Side-chain changes in a minibinder against a Chloroflexota PD(D/E)XK endonuclease domain

The surface covered by the binder took in an exposed strand edge, the neighbouring face of a sheet, a helix and a loop rich in polar residues. It belonged to a PD(D/E)XK endonuclease domain-containing protein from Chloroflexota, possibly represented here by a single domain. All structures were predicted, and every effect on binding was computed from them rather than measured.

Target sequence: MGNTPNTDILCSNIEGTRFVHVQVKTFVPGGRTCSVGMKSEKNFGENFFWVLGGIPEPESKSDFVYYVIPSSVMAKEISKAHQAWLESPGKKGQEHNDSMIRIVTLPPHTSFTGWDVSEYQNRWDLIEQKLKE

Starting sequence of the 80-residue binder: MVVVYDKNGVKVEIYKEDDQYYVFVSYIDDDDGIVAHVKVDAKDDKRRALAAIAIALAMVVKNGKDMKKLFSPLAAFIEE

Structure prediction before any mutation:
């Protein structure tokens, strides 16, 4: 599902002296997972953020849902989840093959490693802080 | 370059070149503000394109209800 990540959004302050890069991934509001791809395992520094956007269907009454996740946090948690998956037996005892798939489990669902992204909901302040530093 | 919204310090401009949409969203209040540049492939998944635009707007407009008002005209423009 996920595209190979490029920087989808470049944010700056008015003076053009501070920058934040944003990579966008999408999910359907109410869905269980958001695909983020293998690039998510790399830490791109303090001025790179993942924004996972739950975009309602045009005629839906659902609200937009956003999770703003620093690159360092994403890299750590996705790498941890993938390694734990590789080291665990499957539900039927089978070994897992290495995979290019990387996902974020969305609230209220429980991730394999217990990572809960609820604390990143609407955290636009994280981006704003970097544009003001 | 086409200005599709310009109110209350929020300005949204859209421009298409070489099968890509470029969307510029800015909010300026006195000497402060944010500018977001969105690059969207016109032949790409339109839903991902709309999401990138929605996210750029959300960074500037901190009110979700106002966000829906701004989103609808842009969605119509992209889907044309």
């Amino acid at each position: 599902m996920g595209n190979t990540p490029n920087t989808d959004i470049l944010c700056s302050n008015i003076e053009g002296t501070r920058f934040v890069h944003v990579q966008v991934k999408t999910f359907v509001p109410g869905g269980r997972t958001c695909s983020v791809g293998m690039k998510s395992e790399k830490n791109f520094g303090e001025n790179f953020f993942w924004v996972l956007g739950g975009i309602p269907e045009p005629e839906s009454k659902s609200d937009f849902v956003y999770y703003v996740i620093p690159s360092s946090v994403m890299a750590k948690e996705i790498s941890k989840a993938h390694q734990a998956w590789l080291e665990s037996p499957g539900k039927k005892g089978q070994e897992h093959n290495d995979s290019m798939i990387r996902i974020v489990t969305l609230p209220p669902h429980t991730s394999f490693t217990g990572w809960d992204v609820s604390e990143y909901q609407n955290r636009w302040d994280l981006i704003e802080q970097k544009l003001k530093e | 370059m086409v200005v599709v919204y310009d109110k209350n310090g929020v300005k949204v401009e859209i421009y298409k070149e070489d099968d890509q949409y470029y969307v510029f969203v800015s909010y300026i209040d006195d000497d402060d503000g944010i500018v977001a540049h969105v690059k969207v492939d016109a032949k790409d998944d339109k839903r991902r394109a709309l999401a990138a635009i929605a996210i750029a707007l959300a960074m500037v407009v901190k009110n979700g209800k106002d966000m829906k008002k701004l989103f609808s005209p842009l969605a119509a423009f992209i889907e044309e």

In the starting model, the binder's fourth strand paired with the target strand running from Asp8 to Ser12. Its first helix lay across the target's sheet and reached Trp124, while its second helix met the target loop around Phe64. Each mutant was built on the current lead, initially this starting design, and compared with it. All changes were in the binder.

Mutant 1. Predicted binding of the target after Asp32Glu + Ala36Leu + Met59Leu + Lys68Arg improved. In the second helix, Lys68 had formed a salt bridge with target Asp63 and rested on Phe64. Arg68 kept the bridge and hydrogen-bonded to the backbone of target Lys61 and Ser62, a natural role for a guanidinium group beside exposed loop carbonyls. On the pairing strand, Leu36 packed against target Ile9 and Cys11, which alanine had only grazed. Leu59, in the first helix, retained target Trp124 and Ile127 but gave up methionine's reach to Ile9 and Cys11. Glu32 stayed peripheral. No single change could be credited, and all four passed into the current lead.

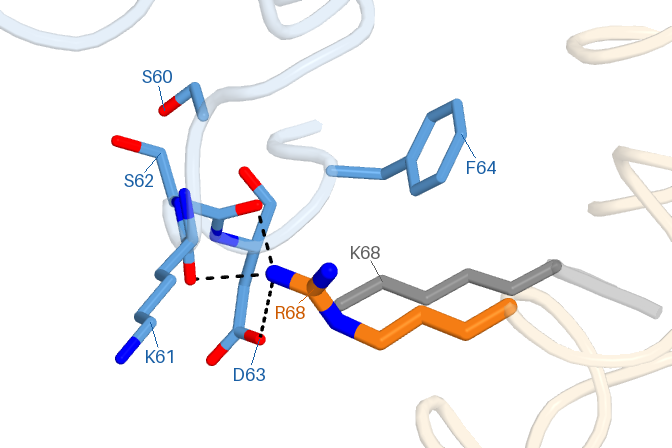
Lys68Arg beside target Ser60 to Phe64, with the old side chain in gray, the new one in orange and target residues in blue. Each close-up shows one of several predicted models, with close polar atoms joined by dashes; the text goes by what most predictions agree on, which may be fewer bonds.

Mutant 2. The Val35Ile + Leu36Val + Arg48Lys variant showed better predicted binding. Lys48, in the first helix, preserved arginine's salt bridge to target Asp8 and added packing on Val24, although it came close to the like charge of target Lys25. Ile35 kept the backbone hydrogen bond to target Ser12, and the smaller Val36 held Cys11 while releasing Ile9. Valine and isoleucine both favor strand geometry, so a steadier pairing strand may have contributed. Binder Ala54 also settled against target Phe64 and Tyr66. This mutant became the current lead.

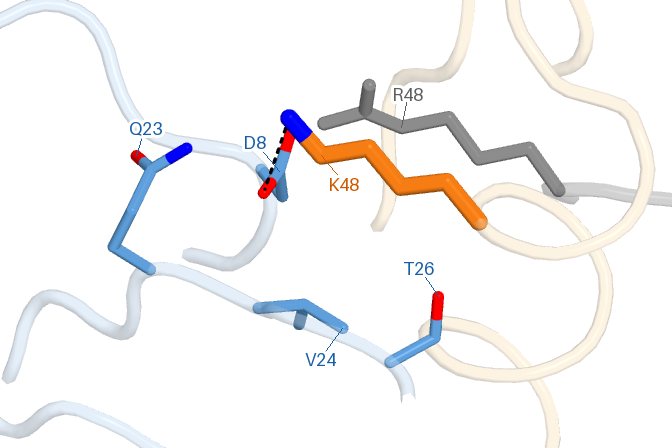
Arg48Lys with target Asp8, Gln23, Val24 and Thr26.

Mutant 3. All told, the Arg47Tyr + Ala52Lys + Arg68Val variant was predicted to bind about as well as the current lead. In the first helix, Arg47 had only brushed the target, whereas Tyr47 packed on and hydrogen-bonded to target Glu57. Lys52 exchanged alanine's packing on target Ile9 for a salt bridge with Asp8. Val68 still touched target Phe64 but could not hydrogen-bond to the backbone of Ser62. Gains and losses may have cancelled, and the changes were not kept.

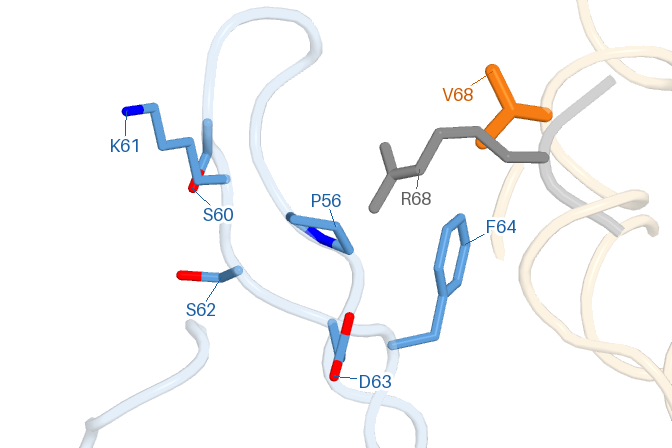
Arg68Val with target Pro56 and Ser60 to Phe64.

Mutant 4. Judged against the current lead, Ile34Thr + Arg47Tyr + Ala58Val + Arg68Met greatly diminished predicted binding. On the pairing strand, the smaller, polar Thr34 largely lost isoleucine's packing on target Leu131. Val58 met target Tyr66 and Trp124 as alanine had, but brought more bulk to that spot in the first helix. Tyr47 lay on target Ile55, and Met68 kept Phe64 without the hydrogen bond to the loop. Mutant 3 had tolerated Tyr47 and a nonpolar residue at 68, which cast suspicion on positions 34 and 58 without establishing either as the cause. The mutant was dropped.

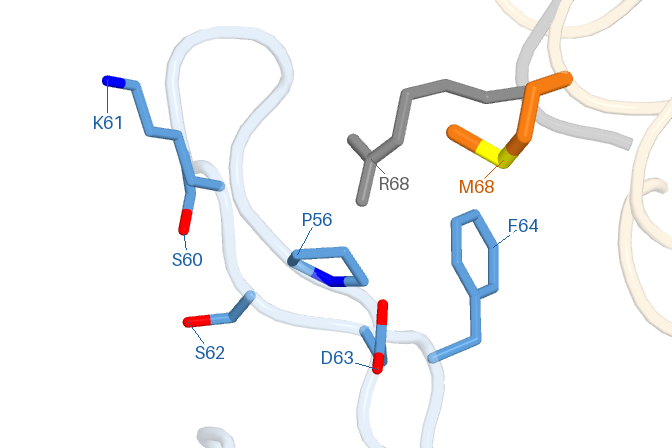
Arg68Met with target Pro56 and Ser60 to Phe64.

Mutant 5. Predicted binding after Ile35Leu + Val36Tyr + Arg47Phe deteriorated sharply. No reliable binding arrangement emerged, so new contacts could not be read. In the current lead, Ile35 paired with target Ser12, Val36 packed on Cys11 and Arg47 touched the target only lightly. A tyrosine ring might have crowded the junction of the paired strands, but that remained a guess, and the lead stood.

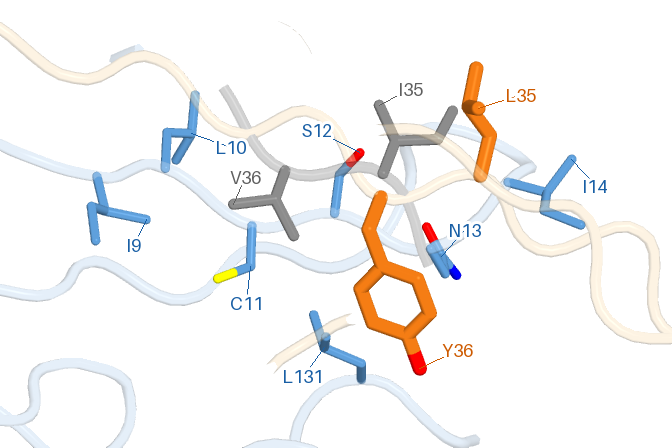
Ile35Leu + Val36Tyr laid onto the earlier design's pose, with target Ile9 to Ile14 and Leu131.

Mutant 6. The Val36Leu + Arg47Lys + Lys62Gln variant showed much poorer predicted binding. It too could not be placed on the target with confidence. Neutral Gln62 removed the charge with which this binder loop had paired with target Glu128, a plausible cost. Leu36, replacing the valine on target Cys11, had already been accommodated in mutant 1, and Lys47 preserved the charge of a lightly engaged residue. The former contacts did not account for so large a drop, and nothing was carried forward.

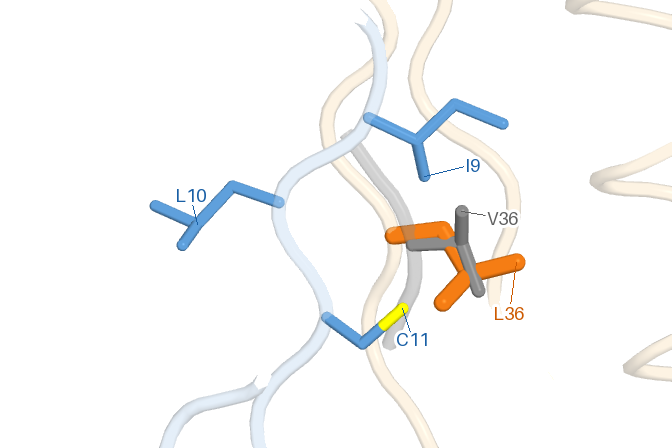
Val36Leu with target Ile9, Leu10 and Cys11.

Mutant 7. On its own, Arg47Glu gave a variant expected to bind the target more weakly. Arginine had skimmed target Thr26, Phe27 and Ile55. Glutamate packed on Thr26, while binder Ala54 lost its contact with target Tyr66. The change put a negative charge near target Glu57, so repulsion may have outweighed the added packing. Arg47 was retained.

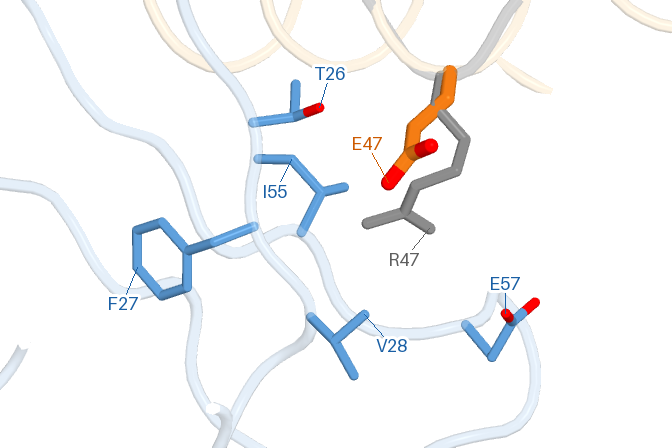
Arg47Glu with target Thr26, Phe27, Val28, Ile55 and Glu57.

Mutant 8. Relative to the current lead, Asp44Lys + Lys46Arg conferred improved predicted binding. Neither original residue had made a lasting contact with the target. Arg46, early in the first helix, now formed a salt bridge with target Glu57. Lys44, in the preceding loop, still made no stable contact, but replacing an acid with a base may have suited the acidic target loop. The bridge was the visible gain, although the changes were never separated. Both entered the current lead.

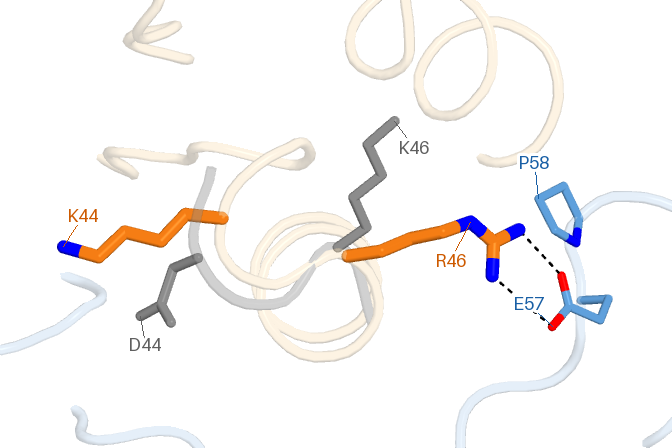
Lys46Arg and Asp44Lys with target Glu57 and Pro58.

Mutant 9. Modelled binding after His37Leu + Arg68Gln deteriorated. Leu37 preserved the strand's backbone hydrogen bond to target Leu10. In the current lead, Arg68 hydrogen-bonded to the backbone of target Ser60 and Ser62 and packed on Lys61 and Phe64, whereas the shorter, neutral glutamine only grazed Ser62 and Phe64. That lost grip was the likelier cause. Valine at 68 had done no net harm in mutant 3, but there it came with new contacts elsewhere. Neither change was kept.

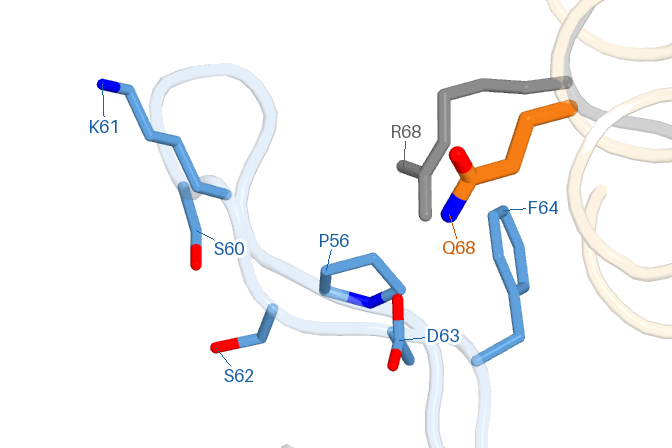
Arg68Gln with target Pro56 and Ser60 to Phe64.

Mutant 10. The Arg47Leu + Ala54Ile variant showed poorer predicted binding. Arg47 by now donated a hydrogen bond to the backbone of target Phe27, which leucine could not replace. In the first helix, Ala54 had fitted against target Ile55, Phe64 and Tyr66, and the larger isoleucine lost Tyr66. The salt bridge from binder Arg46 to target Glu57 also disappeared, while the pairing strand picked up contacts with target Thr7 and Ile14. This suggested a shift of the binder, perhaps from crowding at 54. The lead was unchanged.

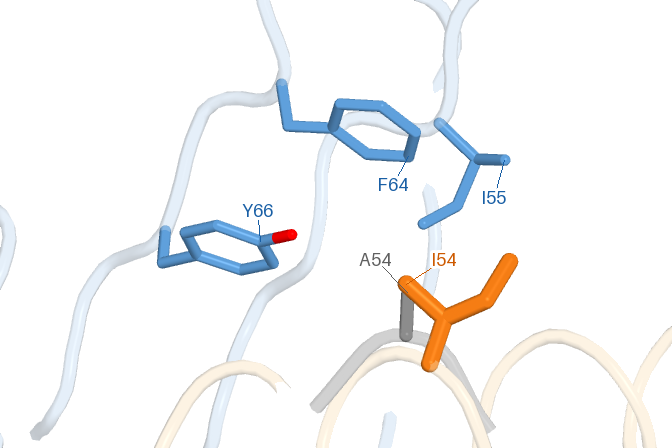
Ala54Ile with target Ile55, Phe64 and Tyr66.

Mutant 11. With Ile55Gln alone, the variant was predicted to bind the target far more weakly. Binder Ile55 projected from the first helix into a hydrophobic pocket formed by target Ile9, Val24, Val51, Tyr66 and Trp124. Glutamine reached the same pocket but lost Ile9. Burying a polar amide among these side chains probably cost much more than the modest change in contacts implied. Isoleucine stayed.

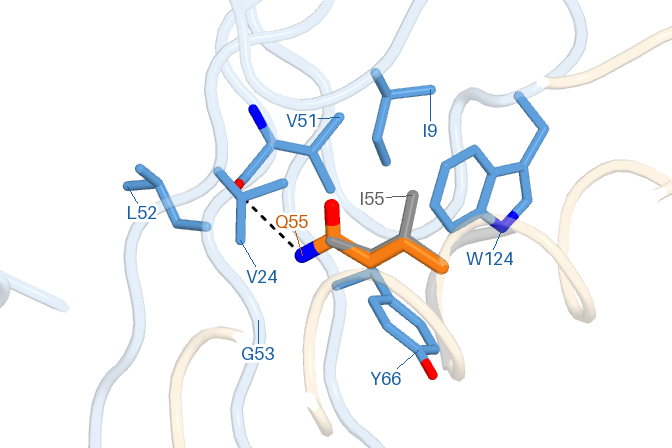
Ile55Gln with target Ile9, Val24, Val51, Tyr66 and Trp124.

Mutant 12. Set against the current lead, Asp31Tyr + Ile35Phe + His37Thr + Ile55Trp greatly reduced predicted binding. The prediction did not settle on a credible complex. Previously, Asp31 had sat in a loop at the fringe near target Ile14 and Glu15, while Ile35 and His37 paired with the target strand and Ile35 also packed on Ile14. Tryptophan may have been too large for the pocket that binder Ile55 filled, though the accompanying changes prevented a firm assignment. The mutant was set aside.

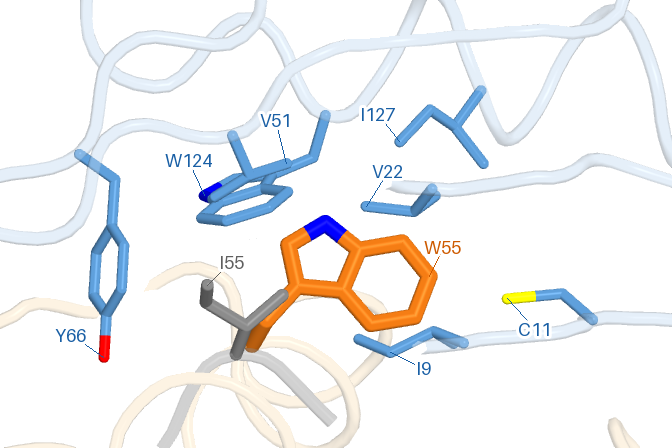
Ile55Trp with target Ile9, Cys11, Val51, Tyr66, Trp124 and Ile127.

Mutant 13. Computed binding after Ile34Val + Ile55Met + Arg68Lys + Ala75Val fell steeply. Again there was no dependable model of the complex. Each original residue had touched the target: Ile34 at Leu131, Ile55 in the pocket, Arg68 along the loop and Ala75, in the second helix, at Pro58. Methionine is hydrophobic but unbranched and flexible, so the pocket might have required isoleucine's shape as well as its nonpolar character. The other changes could also have contributed, and none was kept.

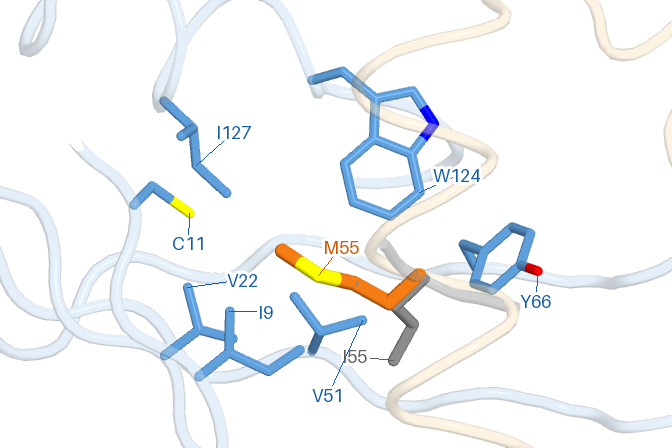
Ile55Met with target Ile9, Cys11, Val51, Tyr66, Trp124 and Ile127.

Mutant 14. The Ser72Arg variant showed better predicted binding. In the second helix, serine had hydrogen-bonded to the backbone of target Pro58. Arginine kept that bond and added packing against the proline. Its charge may also have suited the nearby target Glu59, although no salt bridge was seen. The gain belonged to this single change, which joined the current lead.

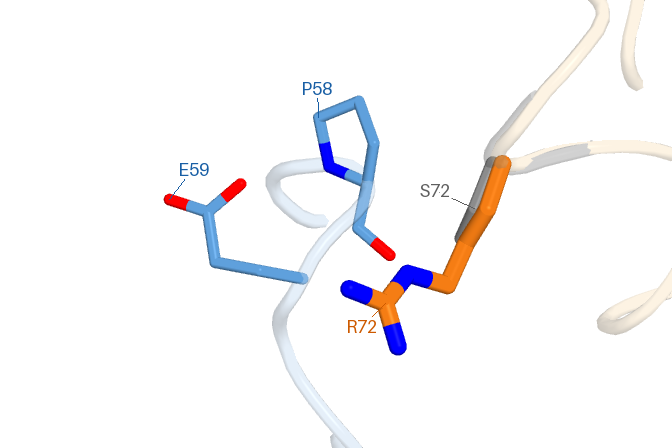
Ser72Arg with target Pro58 and Glu59.

Mutant 15. Overall, the His37Lys + Ala56Ser variant was expected to bind much like the current lead. Lys37 maintained the hydrogen bond to target Leu10, which needed only backbone atoms. In the first helix, Ala56 had made no persistent target contact, and serine merely brushed target Ile9. Binder Lys48 traded packing on target Asp8 for Val24. With little gained or lost, the lead stood.

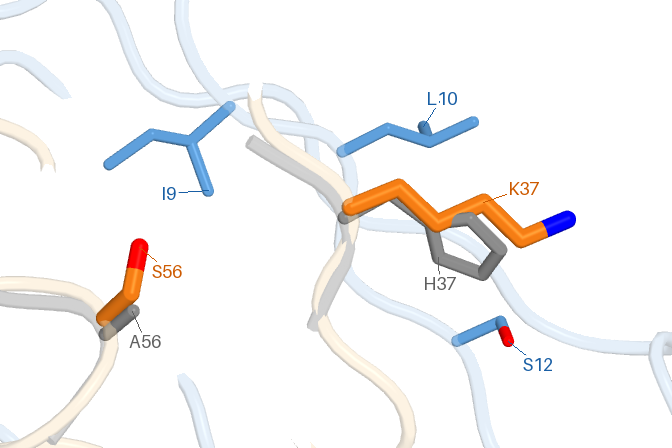
His37Lys and Ala56Ser with target Ile9, Leu10 and Ser12.

Mutant 16. Compared with the current lead, Ile34Val + His37Lys conferred no appreciable change in predicted binding. Val34 still packed on target Leu131, and Lys37 again paired with Leu10. Binder Arg47 lost its bond to target Phe27 and Ala52 its packing on Ile9, without evident penalty. Valine thus appeared adequate at 34, making it an unlikely sole cause of the drop in mutant 13. The changes were not adopted.

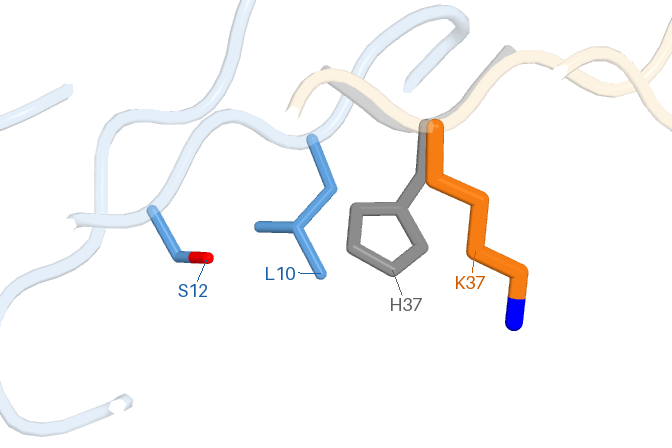
His37Lys with target Leu10 and Ser12.

The best design overall was mutant 14, which had a confidently modelled interface and was predicted to bind far better than the start. It carried Asp32Glu + Val35Ile + Ala36Val + Asp44Lys + Lys46Arg + Arg48Lys + Met59Leu + Lys68Arg + Ser72Arg.

Final sequence: MVVVYDKNGVKVEIYKEDDQYYVFVSYIDDDEGIIVHVKVDAKKDRRKALAAIAIALALVVKNGKDMRKLFRPLAAFIEE

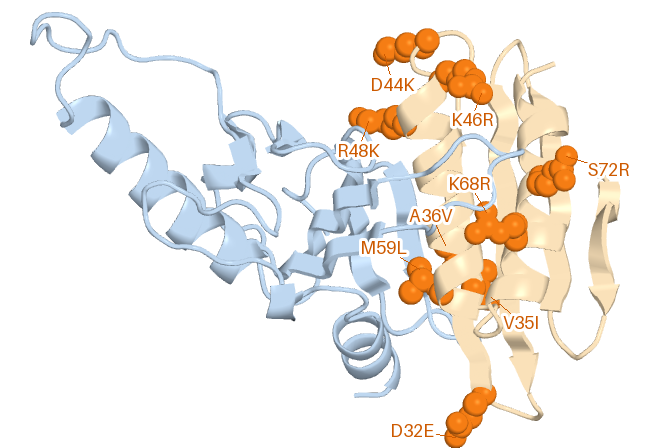
The whole final complex, with the target in pale blue, the binder in pale orange and side chains that differ from the start as orange spheres.

The predictions favored a binder anchored by isoleucine at 55 in the target's pocket of Ile9, Val24, Val51, Tyr66 and Trp124. Around it, the best design had small alanines at 54 and 58, Leu59 on target Trp124 and Ile127, and Met67 and Phe71 on target Phe64. Along the target's strand edge, the models favored backbone pairing through binder positions 35 and 37, with branched hydrophobic side chains at 34 to 36. Position 37 accepted histidine or lysine.

At the rim, the predictions favored positive side chains: binder Arg46 for target Glu57, Lys48 for Asp8, Lys62 for Glu128, and Arg47, Arg68 and Arg72 for exposed loop backbone. The clearest things to avoid were a polar residue at 55 and an acid at 47. Less certainly, since these came in combination with other changes, the predictions disfavored extra bulk at 54 or 58, tryptophan or methionine at 55, aromatics at 35 or 36, threonine at 34, and loss of the positive charge at 62 or 68.